Designing a nanobody against a stress-response A/B barrel protein

The target is a stress-response A/B barrel domain-containing protein from Lentisphaera.

Target sequence: MKKLLFLCVVLLFVSCQSNRQPDPRIVHVVLTWLNEPTNEKHRNMVIKASEEFLKIPGVLDVGVGIPLMSDRDIVDDSFDVGIFLTFKTEEDLQAYIDHPDHQATVKLILKPLVKKIKVYDIVDL

Starting nanobody, numbered sequentially along its chain: QVQLVESGGGLVQAGGSLRLSCAASGITEEFLLMAWYRQDPGKQRALVARIDFFGDAEYDDSVKGRFTISRDNAKNTVHLQMNSLKPEDTAVYYCNAKLLPISPAYWGQGTQVTVSS

Backbone model:
Amino acid sequence: MKKLLFLCVVLLFVSCQSNRQPDPRIVHVVLTWLNEPTNEKHRNMVIKASEEFLKIPGVLDVGVGIPLMSDRDIVDDSFDVGIFLTFKTEEDLQAYIDHPDHQATVKLILKPLVKKIKVYDIVDL
Amino acid sequence: QVQLVESGGGLVQAGGSLRLSCAASGITEEFLLMAWYRQDPGKQRALVARIDFFGDAEYDDSVKGRFTISRDNAKNTVHLQMNSLKPEDTAVYYCNAKLLPISPAYWGQGTQVTVSS
């Protein structure tokens, strides 16, 4: 009895999959001016609350900080806290705006502490 | 480790009053939100009253005008003054606190309030 050895050649398709997050298409920039700009507790409340926006579905990234002070006249460094968020789509931005956690943060933190807000929505082409 | 400890529960006759207190330990930051919840047997906890860092309070409709929530930010304490108590107010009452609107809540162990007819 001849034993036939079958060599099974298994073709392994090794795909190099990128672990990248989806490329963002929407950048939502929020500049805030505090009622009391020298109150560091109030500033930190805005910063810490804004960092939590990353937990809201559809938010891809969040950056929160203070102005980089500049001698250049074209730099508007007059705000107190700057926030940016990124989204894949305009629909994701709208869902964030309407989300109860975002609305709670606006009501409990931003409205009592912030006198002025400027918002810029940017489409990344 | 953060701990919330309730006190002031007990047995009281209808029309009476109780004052619940909750003290936080193990934390240096002041809570944004502090609240009292109640739990009836076999049910989920329900909000009774909430107070924010700025002193703005909201109440369940069933207790509005009878209960008053207050807080001392420096001591990280919250109180519930319960007046004109009814048998329906009988429940376990829980202290609840949050550092930020989105963050997870801390819970106390609960204190029994029993209002007899």

All structures and outcomes here are computed predictions, and none has been tested by experiment.

1. Q: Does I102K make the starting nanobody, our first template, a weaker binder? A: Yes, a far weaker one is predicted. In the binder's CDR3 loop, I102 rests against target E52, F53, K55, I56 and D101, whereas the lysine design cannot be placed reliably. The nearby acids might seem to invite a positive charge, but the site probably favors a nonpolar group against F53 and I56. The template stays.

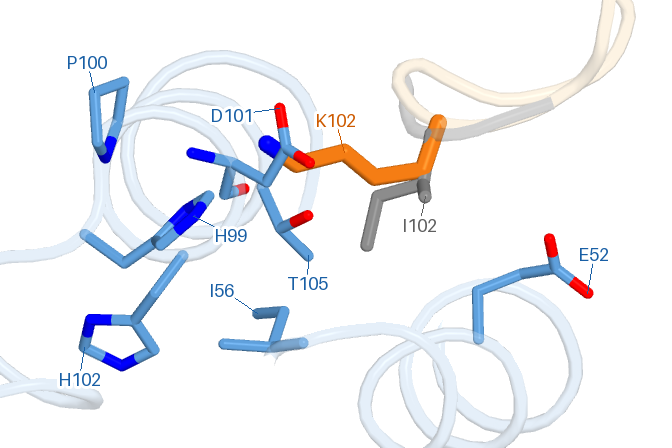
I102K overlaid on the template's pose near target E52, I56 and D101, with the old side chain gray, the new one orange and target residues blue. The close-ups each come from a single predicted structure, whose polar contacts are dashed; the description keeps to bonds found in a majority of the models.

2. Q: Does P101E+I102H leave affinity intact? A: No, predicted affinity drops sharply. Binder P101 lies against target A104, T105 and I109, next to the site that binder I102 fills. With both replaced, no dependable binding geometry emerges. Burying polar groups on this surface is plausibly costly, although the two effects cannot be separated. Neither mutation is kept.

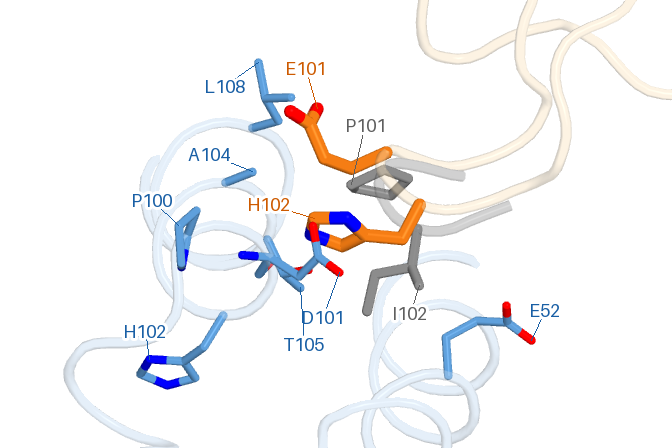
P101E+I102H overlaid on the template's pose, with target E52, D101, A104 and T105.

3. Q: Does L32E+L33I+I102E make a better or a worse binder? A: A much worse one, by prediction. In the template's CDR1, L32 touches target L108 and I109, and L33 touches L108. The new design has no trustworthy placement. It puts acids where two hydrophobic side chains meet the target, and binder E102 may also be repelled by target E52 and D101. The template is unchanged.

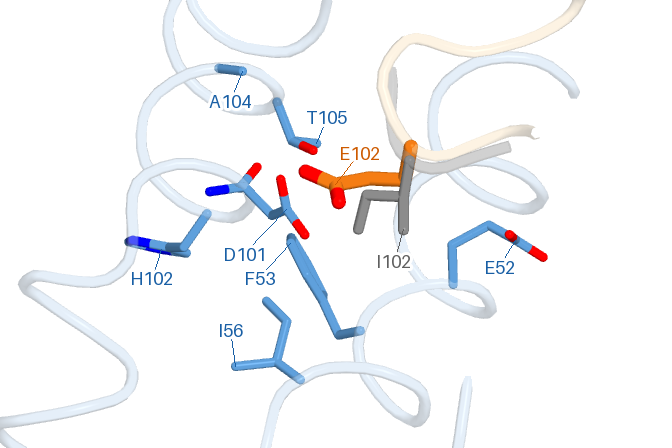
I102E superimposed on the template's pose, among target E52, F53, I56 and D101.

4. Q: Is L33R+L100E a gain or a loss for binding? A: A large predicted loss. Binder L33 meets target L108, while L100 in CDR3 lies along a target helix at K48, A49 and E52. Once both leucines become charged, the model cannot settle on a complex. Any attraction between the new glutamate and target K48 apparently fails to repay the lost nonpolar contact, and both leucines stay.

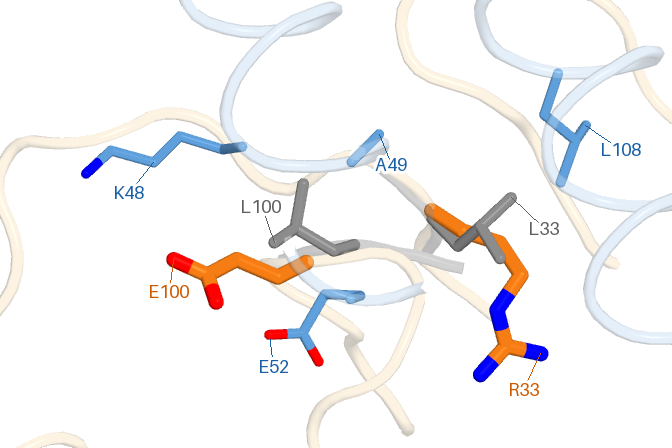
L33R+L100E overlaid on the template's pose, with target K48, A49, E52 and L108.

5. Q: Could F53Y+P101V weaken the interaction? A: Unlikely; it is predicted to strengthen it. Binder V101 keeps proline's contacts with target A104 and T105 and exchanges I109 for D101. In CDR2, Y53 retains target M45 but leaves K41, against which binder E30 now packs. The binder's I102 backbone and S103 gain hydrogen bonds to target E52, although binder F54 loses target M45 and binder I102 loses target F53. Removing the rigid proline may let CDR3 settle against E52, but neither mutation is tested alone. This design becomes the template.

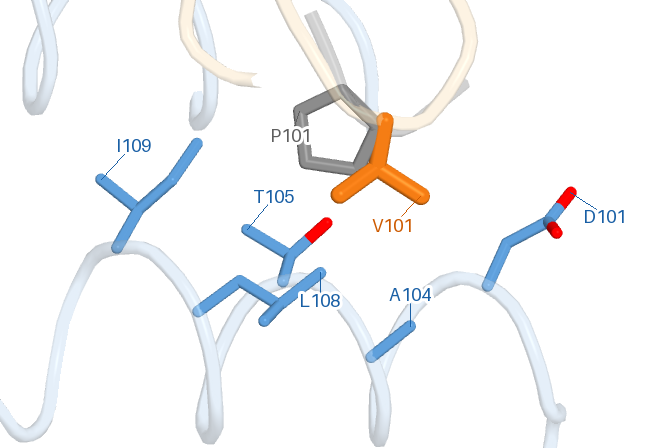
P101V beside target D101, A104, T105, L108 and I109.

6. Q: Does I102L make this a weaker binder? A: Not weaker; stronger, in fact, according to the prediction. Leucine keeps isoleucine's contacts with target E52, K55, I56 and D101, along with the backbone hydrogen bond to E52. It adds a backbone hydrogen bond to target K55, and binder D52 now touches target L108. Moving the side chain's branch one carbon outward probably lets the backbone sit more comfortably while preserving nonpolar bulk. L102 is carried forward.

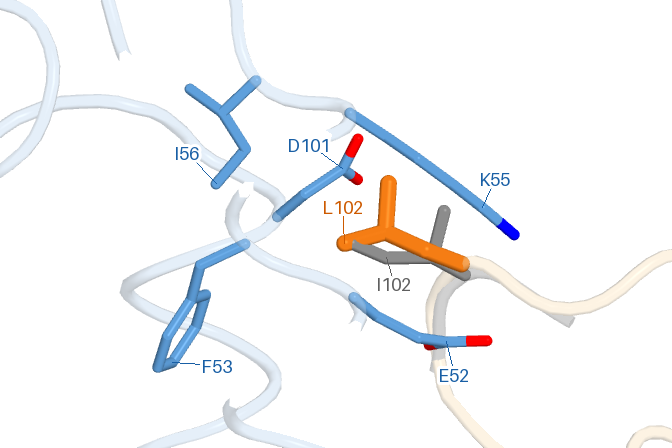
I102L among target E52, F53, K55, I56 and D101.

7. Q: Does D56N leave affinity intact? A: Yes, predicted affinity is about the same. Neither aspartate nor asparagine at this CDR2 position makes a lasting contact with the target, which probably explains why removing the charge matters so little. The template keeps D56.

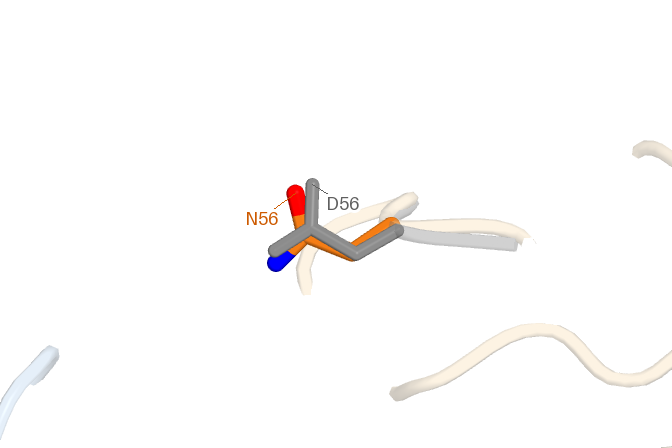
D56N on the binder, with no target residue near enough to be drawn.

8. Q: Does L102N give a better or a worse binder? A: A far worse one, as modelled. Asparagine touches only target D101, giving up leucine's packing against E52, K55 and I56 and its backbone hydrogen bonds. The damage spreads along the loop, as binder V101 leaves target T105 and binder S103 loses its hydrogen bonds to target E52. Asparagine is roughly leucine's shape, so polarity is the likely problem. L102 stays.

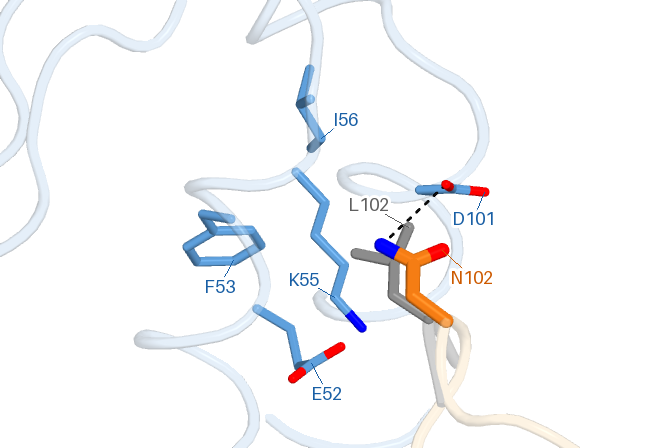
L102N with target E52, F53, K55, I56 and D101.

9. Q: Is Y53E+F54I+L100K a gain or a loss? A: A heavy loss in predicted binding. In the template, Y53 covers target M45, F54 meets target P112 and L113, and L100 lies beside target K48, A49 and E52. The new design's position is too uncertain to read contacts from. Removing both aromatic rings and bringing a lysine near target K48 could each contribute. None of these mutations is kept.

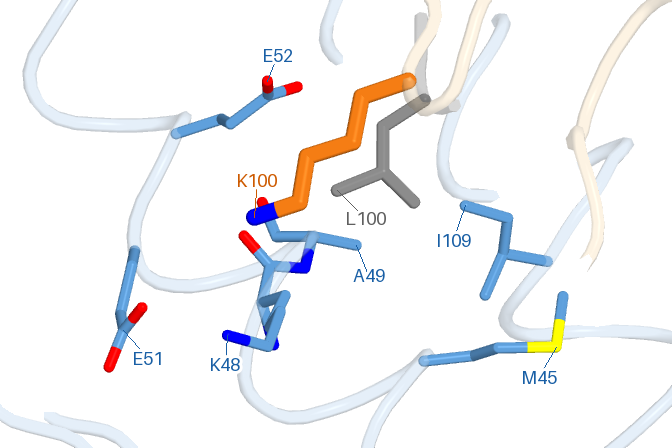
L100K superimposed on the template's pose, near target M45, K48, A49 and E52.

10. Q: Could L102S weaken the interaction? A: Yes, it is expected to, though less severely than L102N. Serine keeps the backbone hydrogen bond to target E52 and forms a hydrogen bond to target D101, but leucine's packing and the backbone bond to K55 disappear. The new polar contact seems to compensate only in part, so the template keeps leucine.

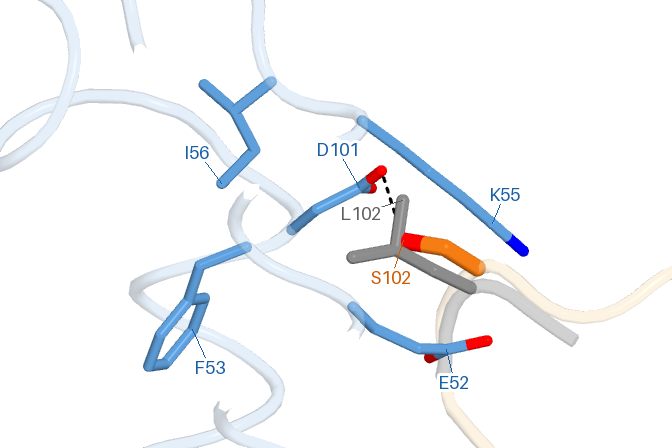
L102S beside target E52, F53, K55, I56 and D101.

11. Q: Does E30D+L100Y make the nanobody a weaker binder? A: Not weaker, just about equivalent in the prediction. In CDR1, the shorter D30 preserves the salt bridge that E30 makes with target K41. Binder Y100 keeps leucine's contacts with target K48, A49 and E52 and also reaches I109. That extra reach brings no net benefit here, either because it adds little or because E30D offsets it. The template stays as it is.

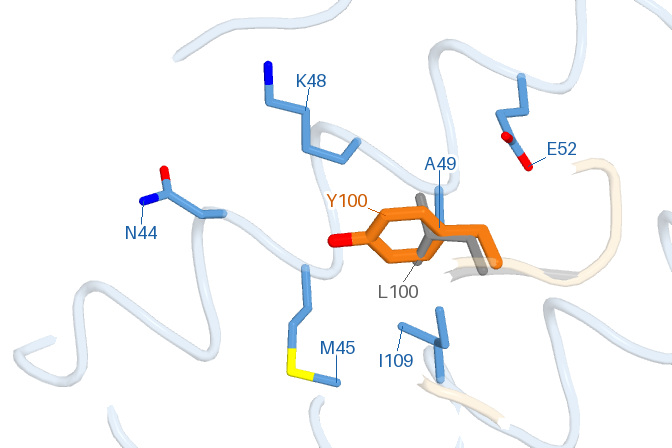
L100Y with target M45, K48, A49, E52 and I109.

12. Q: Does L33Y+L100A+L102M leave affinity intact? A: No, computed affinity falls steeply. Binder Y33 still meets target L108, and M102 keeps leucine's contacts while adding target F53. Binder A100, however, only grazes the helix that L100 rests on. Elsewhere, binder E30 gains target M45 and binder D52 loses target L108. The gap at position 100 is the most visible defect, but the other mutations may share the blame. All three are dropped.

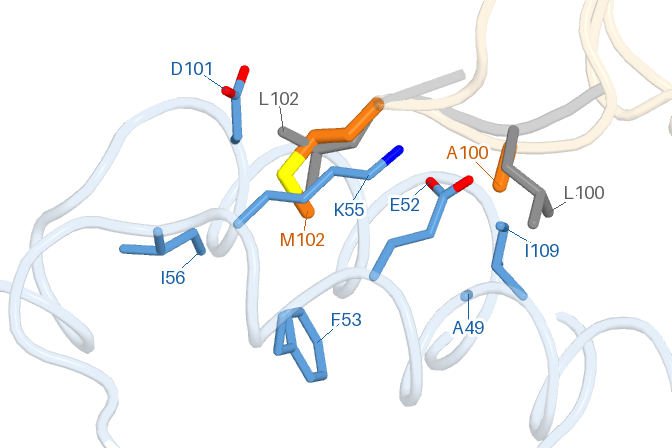
L100A+L102M near target A49, E52, F53, K55, I56 and D101.

13. Q: Does E30P+F54L+L100M make a better or a worse binder? A: A much worse one is predicted. Proline loses binder E30's salt bridge to target K41 and merely brushes M45. Binder L54 holds target P112 but, unlike phenylalanine, misses L113. Binder M100 actually extends leucine's contacts to target M45 and I109, which suggests that the losses in CDR1 and CDR2 outweigh the wider contact in CDR3. The template is retained.

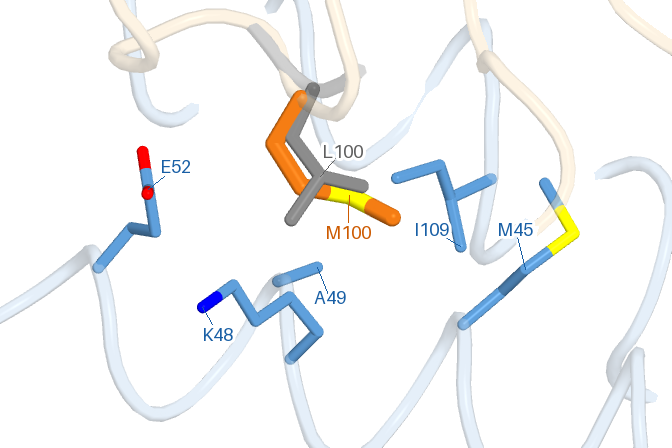
L100M among target M45, K48, A49, E52 and I109.

14. Q: Is L102Y a gain or a loss for binding? A: A large loss, as computed. Leucine fits among target E52, K55, I56 and D101, whereas the tyrosine design finds no convincing placement. Its long, rigid ring is probably too big to fit while the loop's backbone stays within hydrogen-bonding distance. Size appears to matter here along with polarity, and L102 remains.

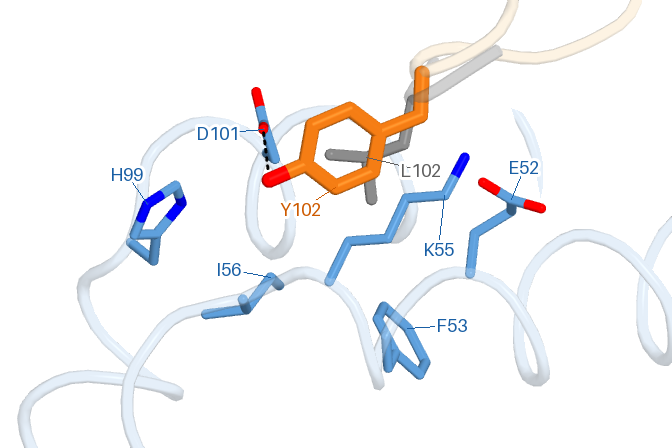
L102Y with target E52, F53, K55, I56, H99 and D101.

15. Q: Could L100G weaken the interaction? A: Yes, the prediction is weaker binding. Glycine gives up target K48 and A49 and scarcely reaches E52. Binder V101 loses target T105, and the backbones of binder L102 and S103 lose their hydrogen bonds to target E52. A new salt bridge from binder E29 to target K48 does not make up the difference. A substantial side chain at 100 probably steadies the loop as well as covering the helix. Glycine is not adopted.

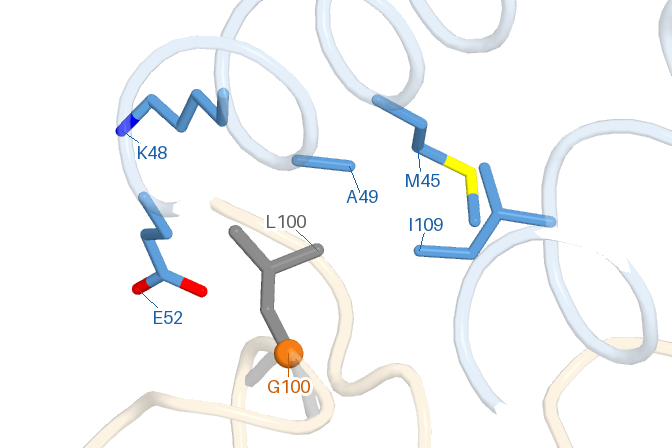
L100G beside target M45, K48, A49, E52 and I109.

16. Q: Does V101E make this a weaker binder? A: Yes, far weaker by prediction. Binder V101 sits against target D101, A104 and T105, and with glutamate the arrangement of the complex becomes uncertain. A carboxylate here would probably have to shed water while lying next to the target's aspartate. This also suggests that P101E could have contributed to the loss in design 2. V101 stays.

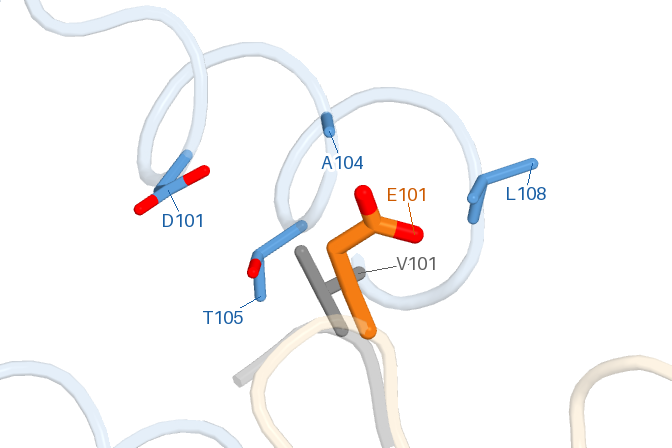
V101E overlaid on the template's pose, with target D101, A104, T105 and L108.

17. Q: Does G55L+D56N+L100Y leave affinity unchanged? A: No, predicted affinity actually increases. Binder Y100 keeps leucine's contacts with target K48, A49 and E52 and adds M45 and I109. Binder F54 regains target M45, while binder D52 leaves target L108. CDR2 positions 55 and 56 make no persistent target contact before or after. The broad tyrosine ring is a tempting explanation, yet L100Y is neutral alongside E30D, and D56N is neutral alone. L55 might help shape CDR2, but the contacts do not show this, so the credit goes to the combination. It becomes the template.

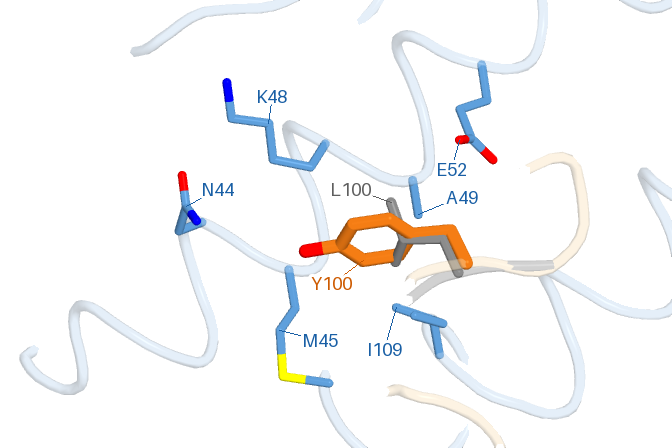
L100Y among target N44, M45, K48, A49, E52 and I109.

18. Q: Does Y53F+F54S give a better or a worse binder? A: A far worse one, as modelled. Binder F53 touches target M45 just as tyrosine does. Serine at 54, however, gives up the ring's packing against target M45, P112 and L113 and only skims L108 and P112. Binder Y100 also loses target I109, and binder L102 and S103 lose their backbone hydrogen bonds to target E52. Removing the F54 ring is the likelier cause, though it is not tested alone. Neither mutation is kept.

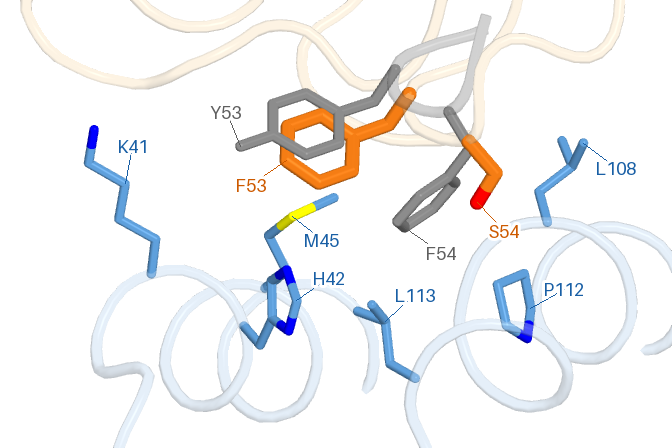
Y53F+F54S near target K41, M45, L108, P112 and L113.

The best design overall is design 17. It carries F53Y+G55L+D56N+L100Y+P101V+I102L, is predicted to bind far better than the starting nanobody, and has a confidently modelled interface.

Final sequence: QVQLVESGGGLVQAGGSLRLSCAASGITEEFLLMAWYRQDPGKQRALVARIDYFLNAEYDDSVKGRFTISRDNAKNTVHLQMNSLKPEDTAVYYCNAKLYVLSPAYWGQGTQVTVSS

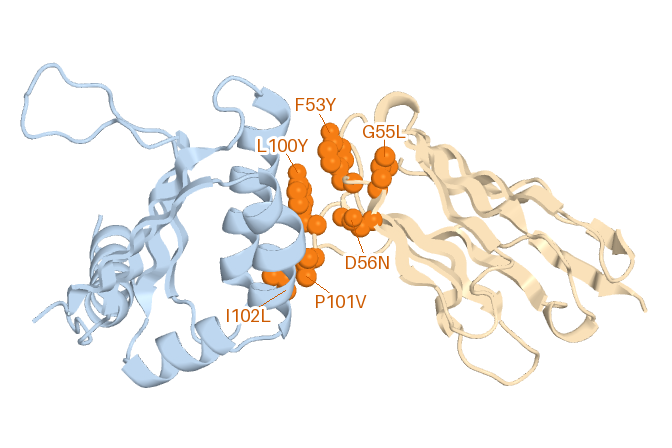
The whole final complex, with the target pale blue, the binder pale orange and the side chains that differ from the start shown as orange spheres.

What, then, does this target want from a binder? The predictions favor uncharged, largely nonpolar side chains at CDR3 positions 100 to 102, laid against the target's helices. Position 102 does best with leucine, which meets target E52, K55, I56 and D101. Position 101 suits a compact residue such as valine against target A104 and T105, and position 100 suits a bulky leucine or tyrosine over target K48 and A49. This packing appears to support the hydrogen bonds from the binder's 102 backbone and S103 to target E52.

Around that core, where the evidence comes from combined mutations, the predictions favor aromatic rings at binder 53 and 54 against target M45, P112 and L113. They also favor leucines at binder 32 and 33 against target L108, and an acid at binder 30 to pair with target K41.

They disfavor lysine, small polar residues or tyrosine at binder 102, glutamate at 101, and stripping away the bulk at 100 or, probably, 54. Although this target surface carries several charges, every design that puts a charge in place of a nonpolar contact is predicted to bind far worse.